Q: The target is a GCN5-related N-acetyltransferase from Paludibacter: MLSFHRINNVSDLLFSNLFNLYALAFPTAERRTWAGLEYELNYEKRFFAQAILRDEKFVGLLNYWTFDRFFYIEHFAVSPTMRDQHIGTEALKMFKEQTKLPVVFEVEMPVDTTAIRRIQFYERLGFSVISHNYAQPPYEGDDFLIPMQLMCNDKHFAETHFGLIKETLYDKVYHYKEDRPLTPKEELESS

The starting design is a 64-residue minibinder: MREERLRKLKEIAEEFLEEEERDETAIKEAMIAFAMAGDNFAEAVREVLTEEEFKEFTRKMFPY

How does it sit?

A: All structures and binding effects here are computed, not measured. The binder's third and fourth helices cover the target's Leu24 and its neighbours. In the binder's tail, Phe62 and Tyr64 lie against largely hydrophobic surface, while its Lys55 and Arg59 pair with acidic target residues.

Q: What happens with histidine in place of the binder's Phe54 and tyrosine in place of Met61?

A: This mutant is predicted to bind far worse, with no reliable pose. Originally Phe54 rests on the target's Leu24, and Met61 on its Pro80. Either mutation could be responsible.

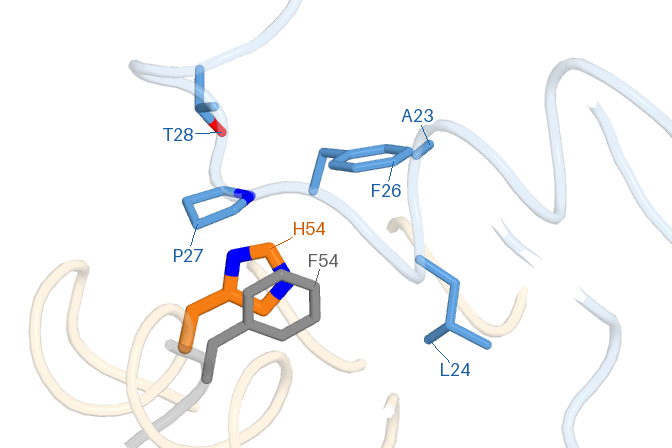
Histidine in place of Phe54 near target Ala23 and Leu24, with the old side chain gray, the new orange and target residues blue. Dashes in these pictures mark polar contacts in a single prediction; the description keeps to bonds found in a majority of the models.

Q: And leucine in place of Glu24, with glutamine in place of Ala42?

A: Predicted binding is far worse, and the placement uncertain. Leucine cannot make Glu24's salt bridge to the target's Arg83, and glutamine may crowd the spot where Ala42 meets the target's Ala23 and Leu24.

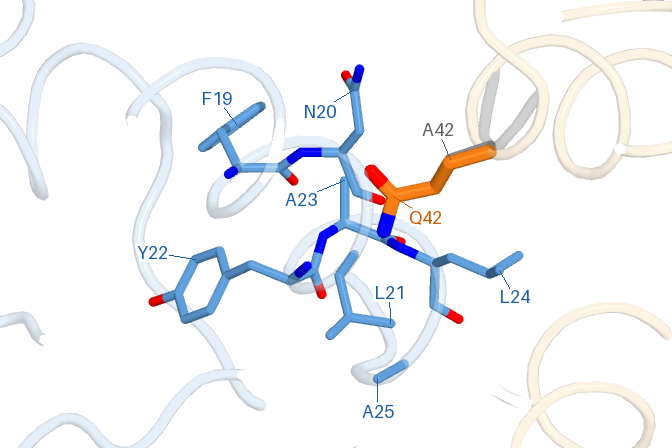
Glutamine in place of Ala42, overlaid on the earlier pose near target Ala23 and Leu24.

Q: What about tyrosine in place of Phe41 and glutamine in place of Arg59?

A: The mutant is expected to bind far worse, without a dependable pose. Phe41 normally touches the target's Leu24, and neutral glutamine gives up Arg59's salt bridges to the target's Glu108 and Asp112.

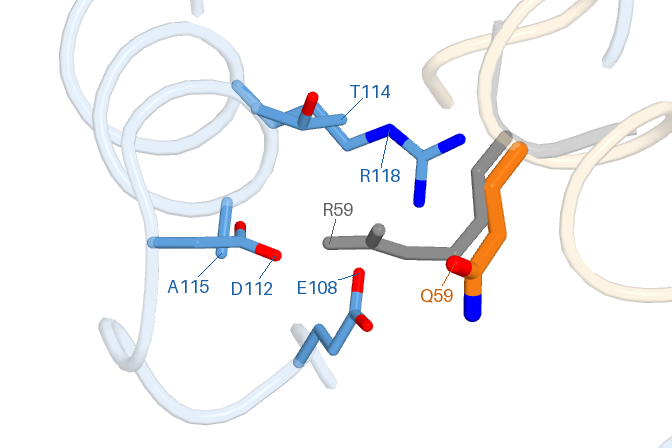
Glutamine in place of Arg59, overlaid on the earlier pose near target Glu108 and Asp112.

Q: Serine in place of Met1 and aspartate in place of Glu24?

A: This mutant is predicted to bind better and becomes the current lead. Position 1 makes no lasting contact either way. The shorter aspartate does not keep a steady bridge to the target's Arg83, while the binder's Arg46 gains a hydrogen bond to the target's Thr28. These contacts don't clearly explain the improvement.

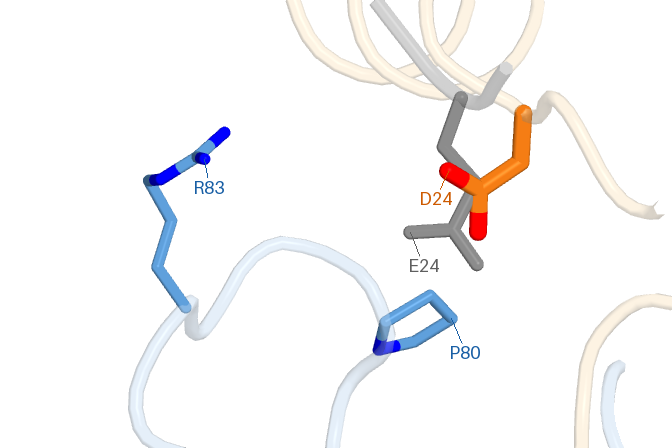
Aspartate in place of Glu24 near target Pro80 and Arg83.

Q: On that lead, what of histidine in place of both Arg46 and Phe54?

A: Predicted binding is better, so this becomes the current lead. Position 46 trades its bond to the target's Thr28 for one to the Ala23 backbone, and no longer holds a positive charge near the target's Arg31. His54 hydrogen-bonds to the backbone of the target's Ala23 and Leu24, which phenylalanine's ring cannot do. The binder's Val45 and Phe57 also settle against that leucine.

Less repulsion and new backbone bonds plausibly help, though neither mutation is isolated. The earlier setback with His54 now points toward Tyr61, albeit on a different background.

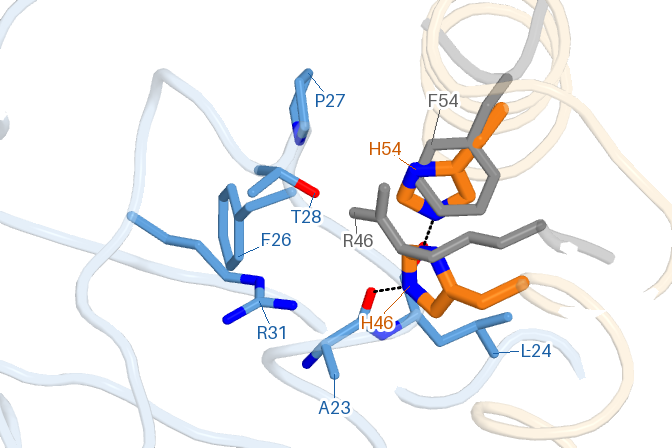
Histidine in place of Arg46 and Phe54 near target Ala23, Leu24 and Arg31.

Q: How about isoleucine in place of Pro63 and phenylalanine in place of Tyr64?

A: The mutant is predicted to bind worse than the current lead. Position 63 swaps contact with the target's Arg83 for a backbone hydrogen bond to its Arg118. Phe64 still meets the target's Phe76, Val78 and Phe121, but loses Tyr122 and the hydrogen bond to Gly88's backbone. The missing hydroxyl may matter, as may proline's rigidity.

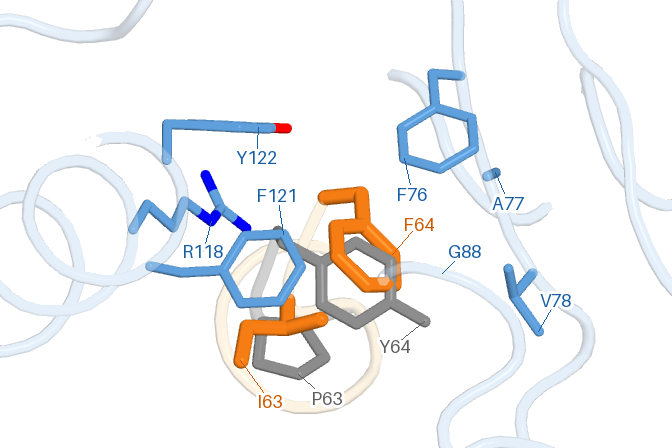
Phenylalanine in place of Tyr64 and isoleucine in place of Pro63 near target Phe76, Gly88 and Arg118.

Q: Asparagine in place of Phe41 and tyrosine in place of Phe62?

A: Modelled binding is far worse, with no trustworthy pose. Both phenylalanines touch the target's Leu24, and Phe62 also reaches its Leu21, Ala25 and Pro80. Polar groups probably suit this greasy patch poorly.

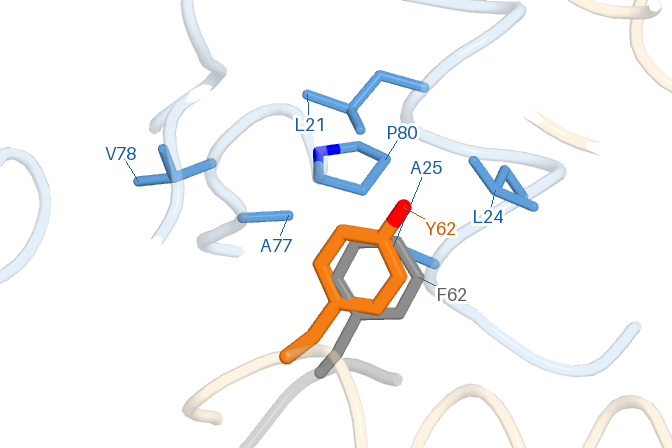
Tyrosine in place of Phe62 near target Leu21, Leu24 and Pro80.

Q: Serine in place of both Glu18 and Lys55?

A: The prediction is far worse binding and an unsettled pose. Glu18 has no regular target contact, whereas Lys55 lies along the target's Pro27 and pairs with its Glu30. That makes losing lysine the likelier cause.

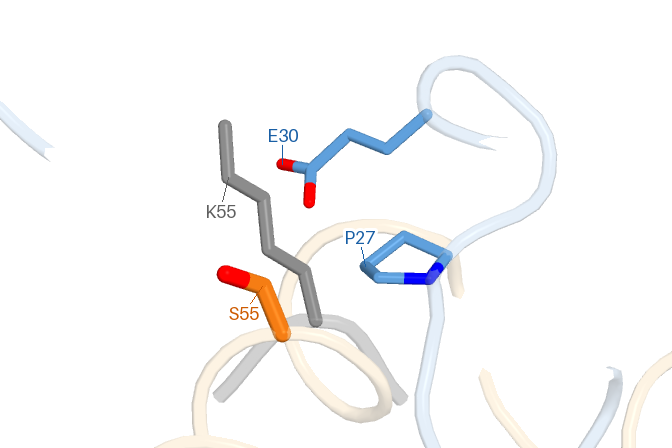
Serine in place of Lys55 near target Pro27 and Glu30.

Q: What follows from isoleucine in place of Arg59 and arginine in place of Tyr64?

A: This mutant is predicted to bind far worse and cannot be placed reliably. Isoleucine cannot form Arg59's salt bridges, and arginine puts a charge where Tyr64 meets the target's aromatic residues.

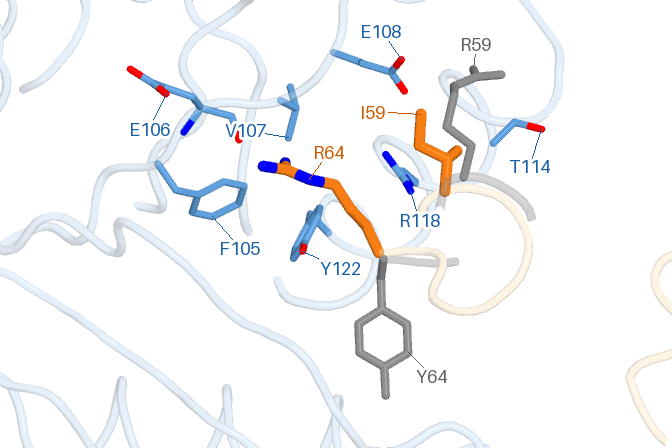
Arginine in place of Tyr64 and isoleucine in place of Arg59, overlaid on the earlier pose near target Glu108, Arg118 and Tyr122.

Q: Tryptophan in place of His54 and aspartate in place of Pro63?

A: Far worse binding is expected, and the pose is unclear. Tryptophan may be too bulky to reproduce His54's bonds to the target backbone, while aspartate removes the proline ring that rests against the target's Arg83.

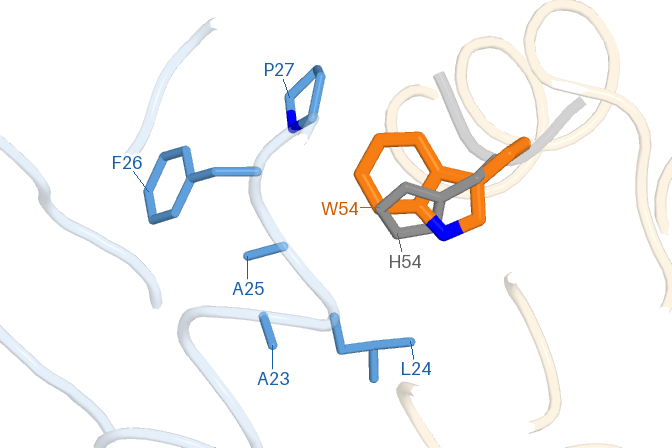
Tryptophan in place of His54 near target Ala23 and Leu24.

Q: And leucine in place of Met31, with lysine in place of Arg59?

A: The mutant is predicted to bind far worse. Leu31 keeps methionine's contact with the target's Thr81 but loses Pro80. Lys59 preserves the salt bridges to the target's Glu108 and Asp112. Elsewhere, the binder's Ala42 leaves the target's Asn20, and its Arg22 nears the target's similarly charged Arg117. These modest shifts don't fully explain so large a drop.

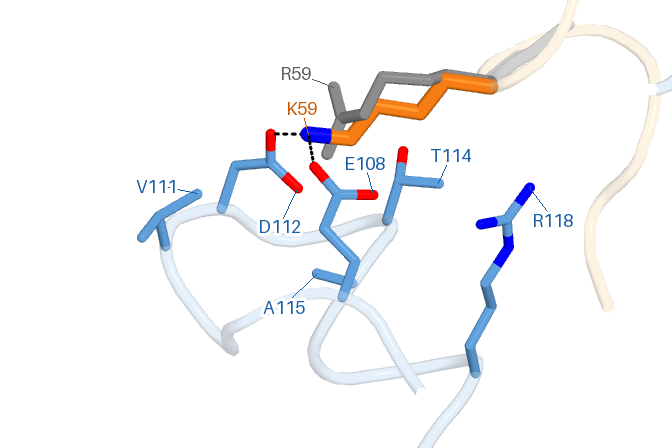
Lysine in place of Arg59 near target Glu108 and Asp112.

Q: Asparagine in place of Arg22 and tryptophan in place of Phe57?

A: Predicted binding is worse. Asn22 removes a positive charge near the target's Arg83 but makes no lasting contact. Trp57 touches the target's Leu24 as phenylalanine does, yet the binder's Thr58 loses the target's Phe26. Perhaps the larger ring nudges the helix.

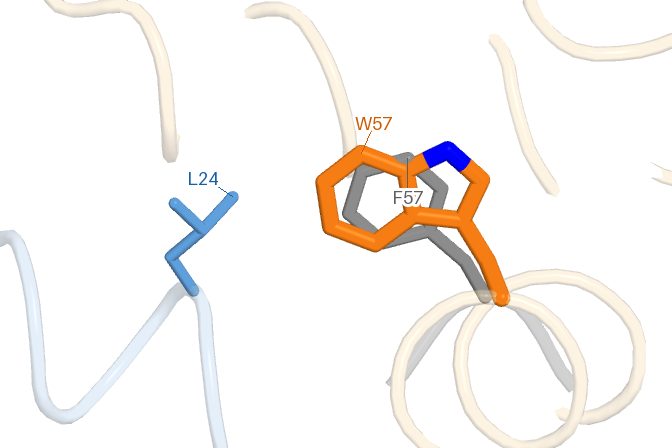
Tryptophan in place of Phe57 beside target Leu24.

Q: What about tyrosine in place of Ala42 and glutamate in place of Tyr64?

A: This mutant is modelled as binding far worse, with no dependable placement. Tyrosine may not fit where Ala42 meets the target's Asn20 and Leu24, and glutamate replaces Tyr64's well-surrounded ring with a charge.

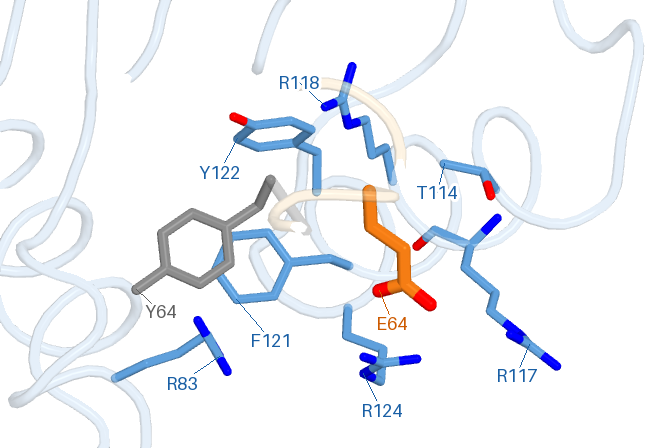
Glutamate in place of Tyr64, overlaid on the earlier pose near target Arg118, Phe121 and Tyr122.

Q: Aspartate in place of Asn40 and serine in place of Lys55?

A: The mutant is predicted to bind far worse. Asp40 loses the hydrogen bond to the target's Asn20 and only grazes it. Ser55 hardly reaches the target's Pro27 and has no bridge to its Glu30. Both Ser55 mutants fare badly, which suggests lysine matters, though each carries another mutation.

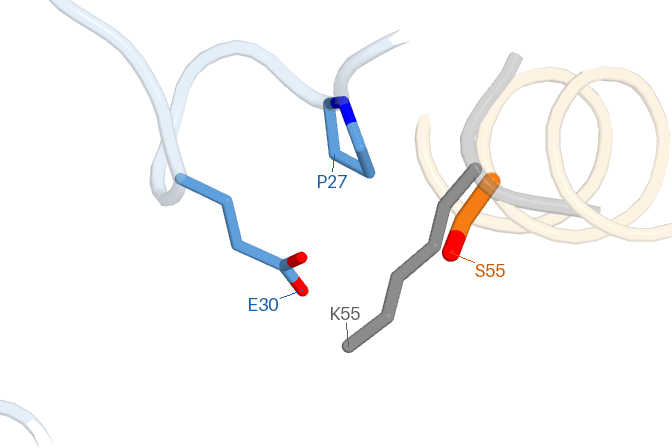
Serine in place of Lys55 beside target Pro27 and Glu30.

Q: Asparagine in place of His46 and isoleucine in place of Thr58?

A: Expected binding is far worse. Asn46 loses the bond to the target's Ala23 backbone, while Ile58 keeps threonine's contacts with the target's Ala25, Phe26 and Pro27. The binder's Val45 loses its contact with the target's Leu24, and His54 its bond there, suggesting the whole patch loosens.

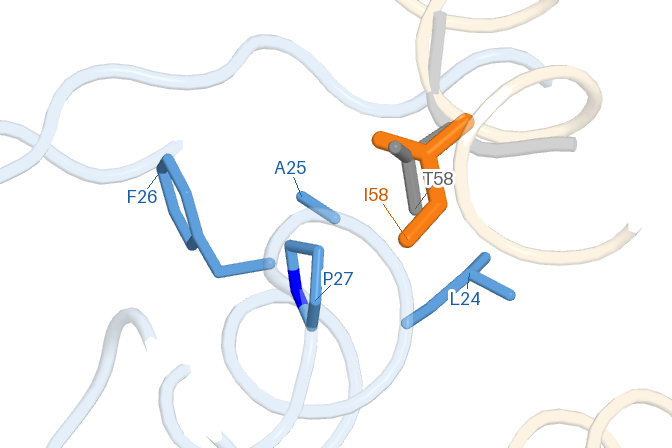
Isoleucine in place of Thr58 near target Ala25, Phe26 and Pro27.

Q: Valine in place of Phe57 and histidine in place of Phe62?

A: Far worse binding is predicted, without a reliable pose. Both original rings touch the target's Leu24. Valine is shorter and histidine more polar, so hydrophobic cover probably suffers.

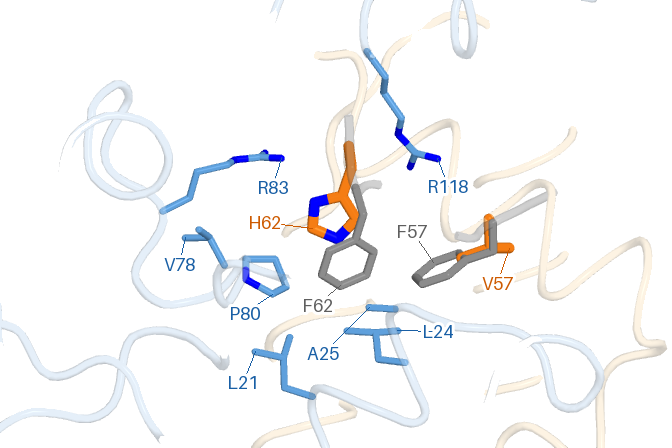
Histidine in place of Phe62 and valine in place of Phe57 near target Leu21, Leu24 and Pro80.

Q: Methionine in place of Arg59 and alanine in place of Phe62?

A: This mutant is predicted to bind far worse, and its position is uncertain. Methionine lacks the charge for Arg59's salt bridges, and alanine cannot span the hydrophobic patch Phe62 covers.

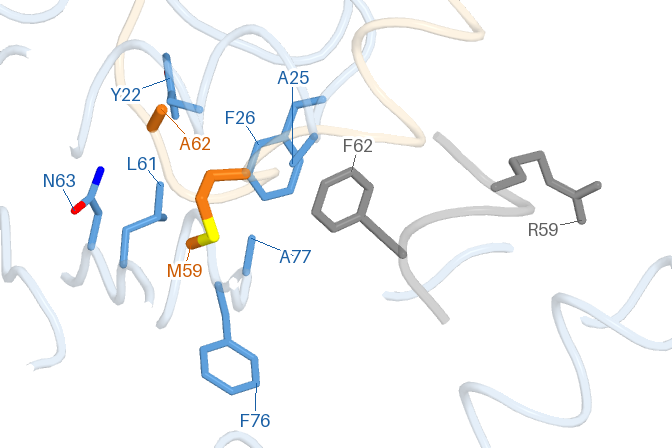
Alanine in place of Phe62 and methionine in place of Arg59, overlaid on the earlier pose near target Ala25, Phe26 and Ala77.

Q: Which design comes out best?

A: The current lead, carrying Ser1, Asp24, His46 and His54: SREERLRKLKEIAEEFLEEEERDDTAIKEAMIAFAMAGDNFAEAVHEVLTEEEHKEFTRKMFPY

It is predicted to bind far better than the start, with a confidently modelled interface. Here its Asp24 does bridge to the target's Arg83, so that contact seems variable.

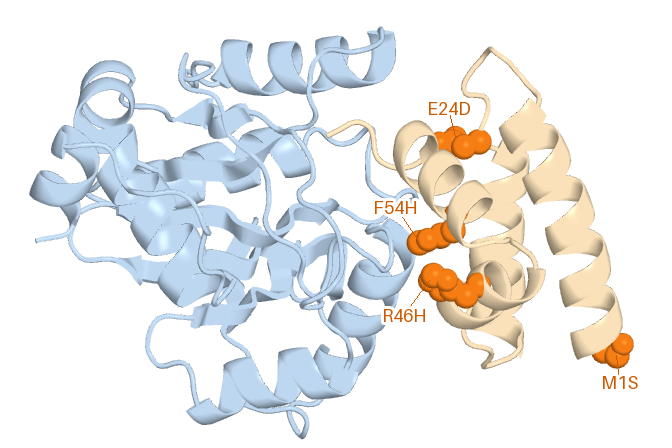
The final complex, with the target pale blue, the binder pale orange and side chains that differ from the start as orange spheres.

Q: What does this target want from a binder?

A: The predictions favor hydrophobic cover around the target's Leu24, supplied by the binder's Phe41, Val45, Phe57 and Phe62, with a small alanine at 42. They favor histidines at 46 and 54 bonding to the nearby target backbone, and Tyr64 offering both a ring and a hydrogen bond to the target's Gly88. The binder's Lys55 complements the target's Glu30, its Arg59 complements Glu108 and Asp112, and its Met31 and Met61 cover the target's Pro80.

They disfavor bulky residues at binder positions 42 and 54, polar ones at 41, replacing Phe62 or Tyr64, shortening Lys55, and changing Arg59, even to lysine. Because the mutations come in pairs, each single-position preference remains an inference.